The target is the FlgD/Vpr Ig-like domain-containing protein from a candidate division KSB1 bacterium, possibly just one domain of it.

Target sequence: MRYQISEQGIVSLKIYNLLGQEVKLLLEKKQAPGVYSLKWNGMNNLGLSVPSGVYFLSIEVKNDKGVVFSQIKKMTLLR

Starting nanobody, numbered sequentially along the chain: QVQLQESGGGLVMTGGSLRLSCAVSGRTSDVDIVAWFRQAPGKEREFVSGMVWVIGKTYSADSVKDRFTISRDKTKNTVYLQMNSLKPEDTAVYYCAAGRIDESAIIYLPSSYDYWGQGTQVTVSS

Predicted starting complex, target first:
Amino acid sequence: MRYQISEQGIVSLKIYNLLGQEVKLLLEKKQAPGVYSLKWNGMNNLGLSVPSGVYFLSIEVKNDKGVVFSQIKKMTLLR
Amino acid sequence: QVQLQESGGGLVMTGGSLRLSCAVSGRTSDVDIVAWFRQAPGKEREFVSGMVWVIGKTYSADSVKDRFTISRDKTKNTVYLQMNSLKPEDTAVYYCAAGRIDESAIIYLPSSYDYWGQGTQVTVSS
């Protein structure tokens, strides 16, 4: 998964299932502007595999002024 | 084709509440995201609150996040905006918008939305 950061801030990457439940927190840390790549191995926060299907990646960037960027990506997990 | 019909606007005193409704009809399988935008006279249309329809994840502008709540009723294909503690600066025409996520979407950008309602006026008097 590729994502782009235009402003420095705390970046949160979260995976949600079709019920709106958080499946995985992939990343939550400060990042500088740039293009980044991260892979999701299809496992939840407990390290257990999740079913094939549609998932949503939420990308949020936050600085001292609040949320300055928010994006949602639709993904399909194939097993 | 998706159609959006807003209702619930009107005149309210500062500190009051209103609930806006947006009925979604037509090809609802093309609706992945839904949002409320508003436009005050002389200003650009701005994001208020939005939702990823299927999963129910919500987003709100910082200026309203403590006062406005977006919600949905999937059985009625209707999106709501509950507006509490209204202020004169909330006065605007409120638009419902809907769009599809092909690969990704930026929820707060109007360009992410393909379908728009005609708007409903909200006026907050002091």

All structures and binding outcomes here are computed predictions rather than measurements.

Round 1. What happens with K57->I in the nanobody's CDR2?

Result: Predicted binding is essentially unchanged, so the starting design remains the parent sequence. K57 packs against target Y16 and S58 and forms a salt bridge with target E60. Isoleucine loses the bridge and lies against target Y16 and G20, while binder I55 leaves Y16. New hydrogen bonds may compensate, from binder Y59 to target S58 and between the backbones of binder I107 and target S70.

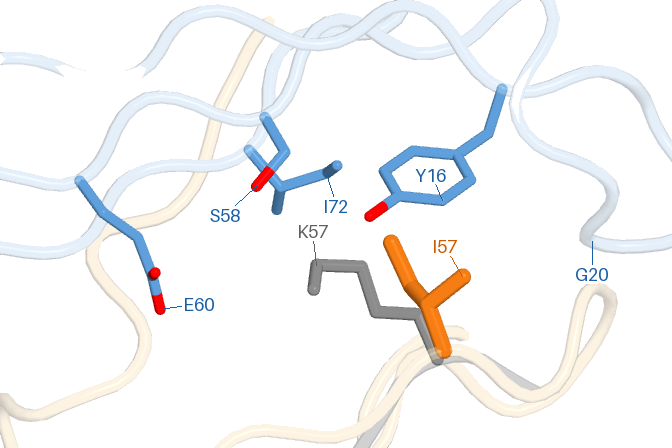
K57->I near target Y16, G20, S58 and E60, with the old side chain gray, the new one orange and target residues blue. Throughout, dashed lines are the polar contacts of just the one model drawn; some don't hold up in repeat predictions, and the text doesn't count them.

Round 2. How does K57->Q fare together with S104->E in CDR3?

Result: The pair is predicted to bind worse and is dropped. In the parent sequence, S104 hydrogen-bonds to target Q71 and rests against Q71 and K73. The variant cannot be placed reliably on the target. Since position 57 tolerates losing its charge in round 1, suspicion falls on the larger, acidic E104, but neither mutation is tested alone.

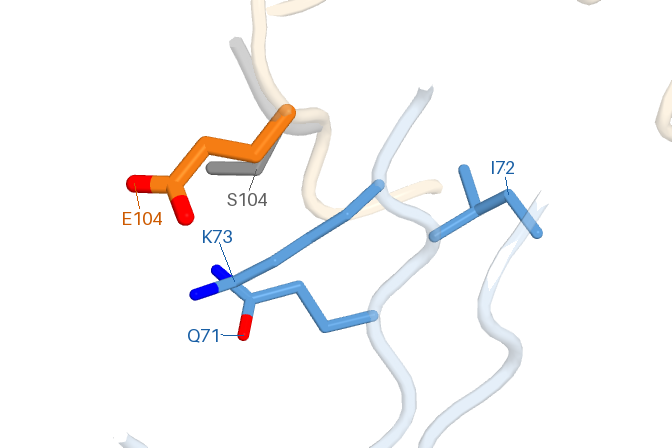
S104->E beside target Q71, I72 and K73.

Round 3. What follows from combining V54->G and I55->L in CDR2 with S104->L?

Result: A large predicted loss, with no dependable model of the complex. Originally V54 touches target L18, and I55 covers target Y16, L18, G20 and F56. The mutations strip one side chain from this hydrophobic patch, reshape another and remove the hydroxyl of binder S104. Any of these could contribute.

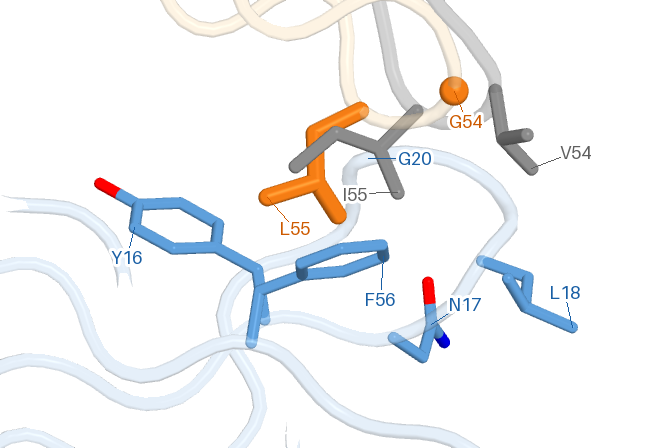
V54->G and I55->L near target Y16, L18, G20 and F56.

Round 4. What do I101->G and Y108->W do in CDR3?

Result: Together they are predicted to weaken binding, and the binding geometry becomes uncertain. I101 lies against target I72 and K74, and Y108 against target F69 and S70. Glycine gives up packing and may loosen the loop, while tryptophan needs more room. Their effects cannot be separated.

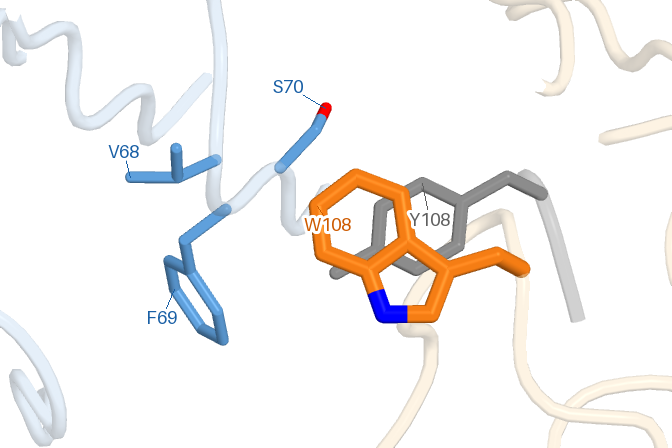
Y108->W beside target V68, F69 and S70.

Round 5. What about V54->G alone?

Result: This variant is predicted to bind far worse and has no reliable placement. Glycine cannot replace valine's contact with target L18, and its flexibility may also unsettle CDR2. This mutation could account for the loss in round 3, though that does not clear the other two.

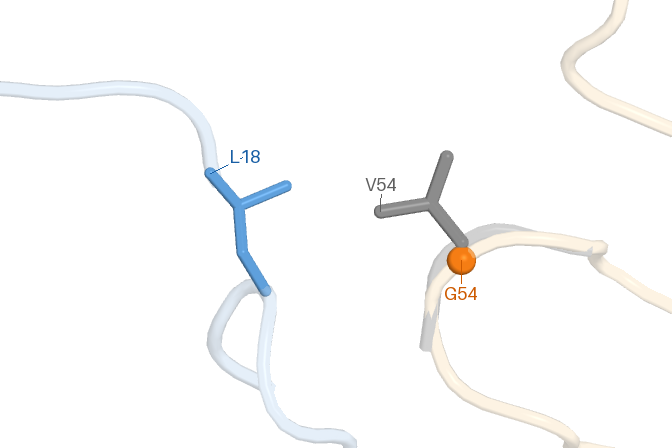
V54->G next to target L18.

Round 6. How does the design respond to I106->T in CDR3?

Result: Predicted binding stays about level, and the mutation is not kept. Isoleucine packs against target F69 and Q71, whereas threonine only grazes target S70 and Q71. That packing seems dispensable, perhaps because both residues branch at the beta carbon and suit an extended backbone.

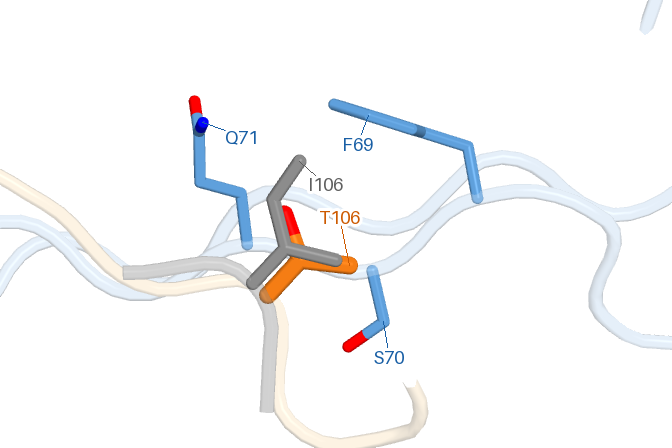
I106->T near target F69, S70 and Q71.

Round 7. What is the effect of Y59->F in CDR2?

Result: It is predicted to weaken binding, leaving the complex poorly defined. Y59 rests on target S70, and phenylalanine differs only in lacking the hydroxyl. The parent sequence's contacts do not explain the loss, but the bond to target S58 in round 1 suggests that this hydroxyl can reach polar partners.

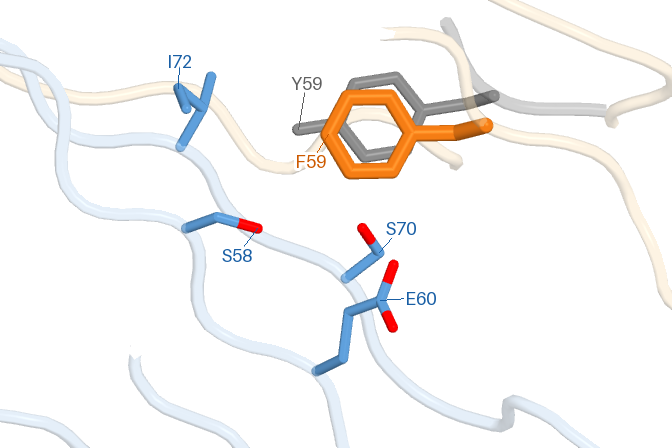
Y59->F near target S58, E60, S70 and I72.

Round 8. Where does I55->T leave the design?

Result: With a predicted loss and no trustworthy binding geometry. Threonine is shorter and more polar than isoleucine, so it probably makes a poorer cover for the largely nonpolar patch of target Y16, L18, G20 and F56.

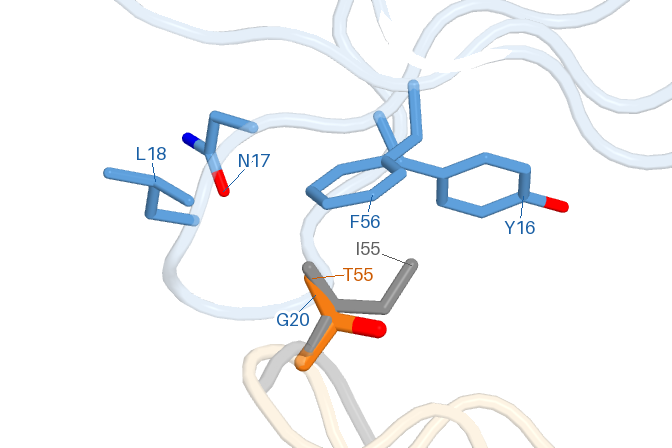
I55->T, overlaid on the parent sequence's pose, near target Y16, L18, G20 and F56.

Round 9. What happens when V52->L joins I55->L in CDR2?

Result: The variant is predicted to bind worse, and its position on the target is uncertain. V52 packs against target I72, and I55 against the patch around target Y16. Both mutations stay hydrophobic but give up beta branching, so shape may matter at one or both positions.

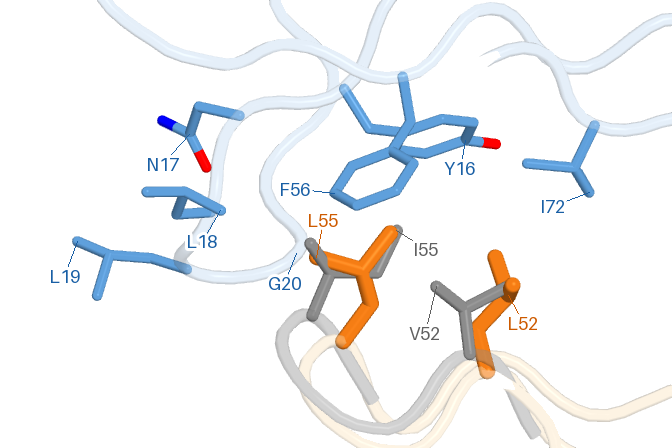
V52->L and I55->L near target Y16, L18, F56 and I72.

Round 10. How does Y108->F fare in CDR3?

Result: It is predicted to bind better and becomes the parent sequence. Tyrosine touches target F69 and S70, and phenylalanine adds target V67 and V68. Without its hydroxyl, the ring plausibly settles more easily against these nonpolar residues. Binder I107 also gains packing and a backbone hydrogen bond with target S70, and binder V54 reaches target F56.

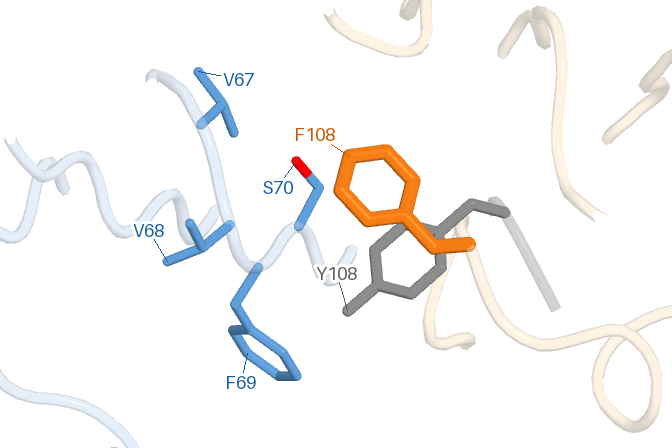
Y108->F beside target V67, V68, F69 and S70.

Round 11. What comes of V34->M in CDR1, V52->I in CDR2 and E103->D in CDR3?

Result: A large predicted gain, and all three enter the parent sequence. Position 34 has no lasting target contact before or after. I52 packs on target I72 as valine does, and D103 keeps the backbone hydrogen bond to target K74.

The differences lie elsewhere. Binder Y59 gains a hydrogen bond to target E60 and packing with E60 and V67. Binder D32 loses its salt bridge to target K74, and binder I55 leaves target L18 and F56. The loops may be seated differently, but no single mutation can be credited.

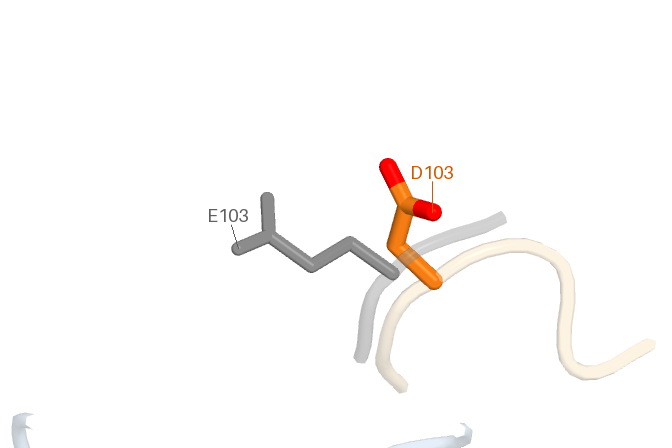
E103->D, with no target residue close enough to draw.

Round 12. What does D30->N do in CDR1?

Result: There is no appreciable predicted change, so the parent sequence stands. Neither residue contacts the target consistently, which may be why removing the charge matters little.

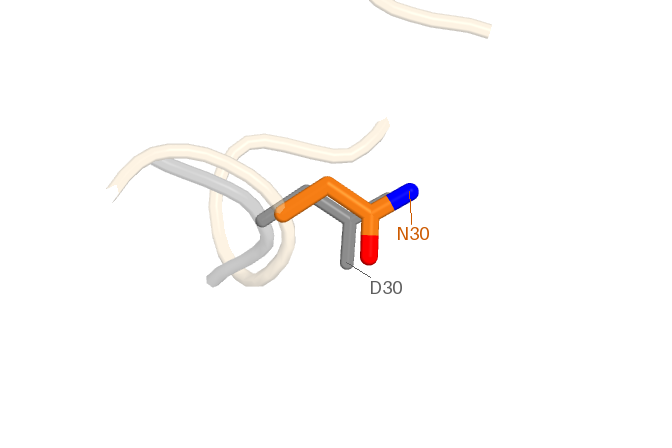
D30->N, with no target residue within drawing range.

Round 13. And V31->A, also in CDR1?

Result: The variant is predicted to bind about as well and is not adopted. Neither valine nor alanine holds a target contact here, so there appears to be no interface packing to lose.

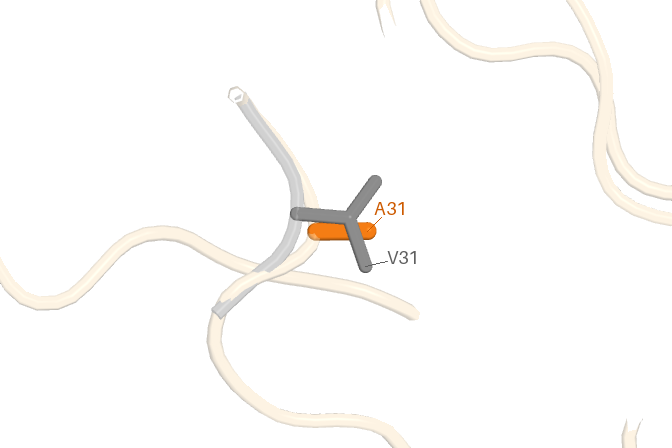
V31->A, with no target residue near enough to show.

Round 14. How does Y59->W compare with the parent sequence?

Result: It is predicted to bind much worse. Y59 now hydrogen-bonds to target E60 and S70 and packs against both, as well as target V67. Tryptophan keeps the hydrogen bonds but packs only on S70. Binder F108 picks up target S70, but binder V54 loses target F56, and binder K65 loses its hydrogen bond to the backbone of the target's own K65. Taken with round 7, this suggests the site favors both tyrosine's size and its hydroxyl.

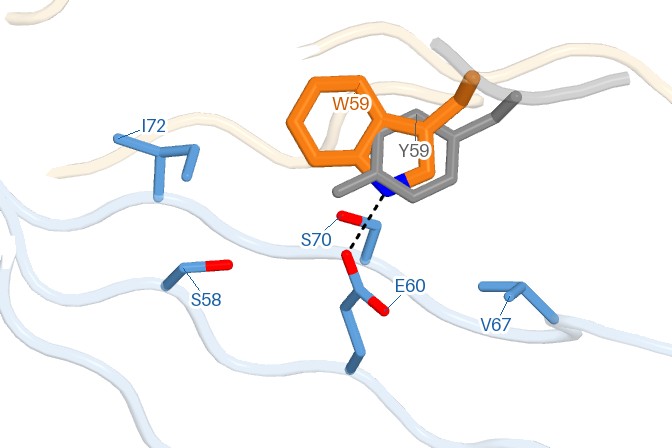
Y59->W near target S58, E60, V67 and S70.

Round 15. What is the outcome of S104->R with I107->N in CDR3?

Result: The pair is predicted to weaken binding sharply, and no reliable complex emerges. S104 hydrogen-bonds to target Q71 and lies against target K73, which might repel arginine. I107 packs on target S70 and pairs with its backbone, an extended arrangement that asparagine tends to suit less well. Either mutation could be responsible.

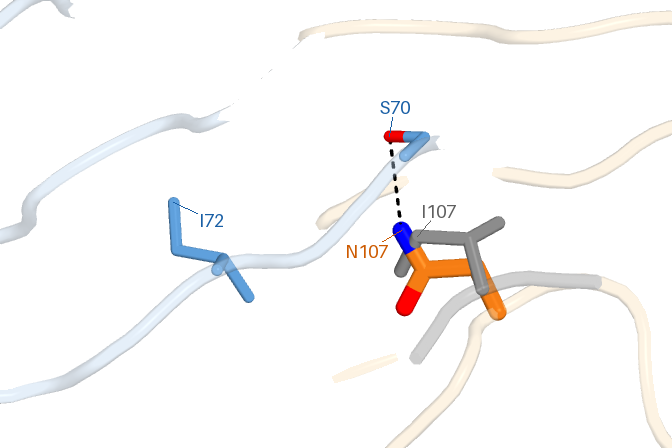
I107->N beside target S70 and I72.

Round 16. What do W53->L in CDR2 and L109->D in CDR3 bring?

Result: They are predicted to strengthen binding, and both join the parent sequence. Neither position touches the target consistently before or after, so contacts do not explain the gain. An indirect effect on loop shape is possible.

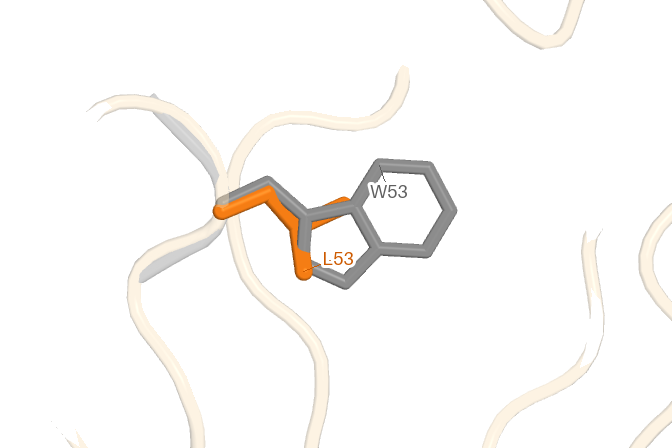
W53->L, with no target residue close enough to draw.

Round 17. What does D102->E change in CDR3?

Result: Predicted binding holds steady, and the mutation is left out. Both acidic residues only brush target K74, so the longer side chain seems to add nothing.

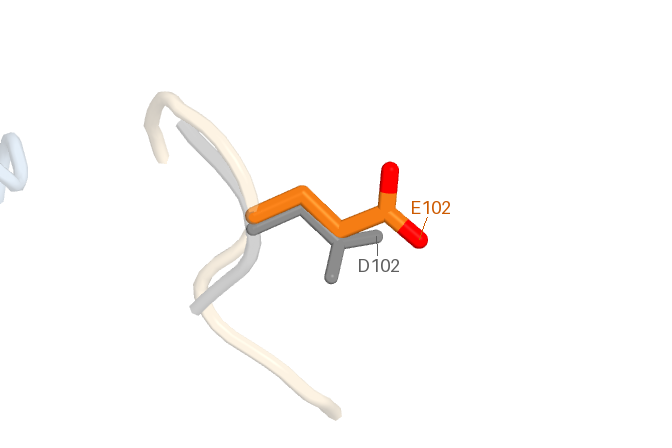
D102->E, with no target residue near enough to show.

The best design comes from round 16 and carries V34->M, V52->I, W53->L, E103->D, Y108->F and L109->D. It is predicted to bind far better than the starting nanobody, with a confidently modelled interface.

Final sequence: QVQLQESGGGLVMTGGSLRLSCAVSGRTSDVDIMAWFRQAPGKEREFVSGMILVIGKTYSADSVKDRFTISRDKTKNTVYLQMNSLKPEDTAVYYCAAGRIDDSAIIFDPSSYDYWGQGTQVTVSS

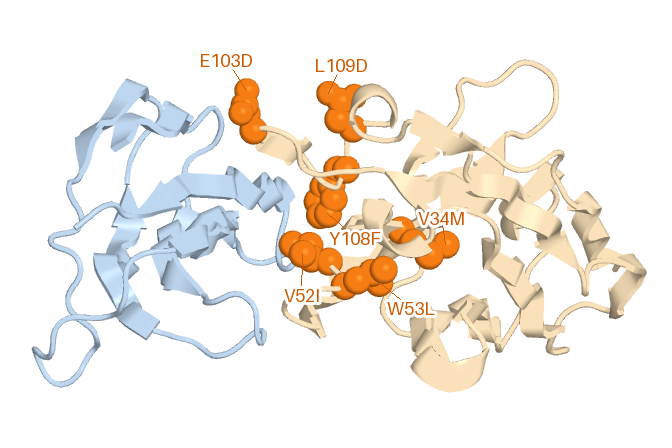
The final complex, with the target pale blue, the binder pale orange and side chains that differ from the start as orange spheres.

The predictions favor a CDR3 that runs along the target's strand, with backbone hydrogen bonds from binder D103, A105 and I107 to target K74, I72 and S70, respectively. Around these, they favor hydrophobic I101 against target F56 and I72, a small polar S104 bonded to target Q71, and phenylalanine at 108 against target V67, V68 and F69.

In CDR2, the preferred side chains are beta-branched and hydrophobic: I52 on target I72, V54 on target L18 and F56, and I55 on target Y16 and G20. Binder position 59 does best as tyrosine, bonded to target E60 and S70. The salt bridge from binder K57 to target E60 appears replaceable, and binder positions 30, 31, 102 and 106 tolerate the mutations tried.

The predictions argue against glycine at binder position 54, threonine at 55, and phenylalanine or tryptophan at 59. Larger residues at 104, leucine at 52 or 55, glutamine at 57, glycine at 101, asparagine at 107 and tryptophan at 108 also call for caution, although they appear only in combinations.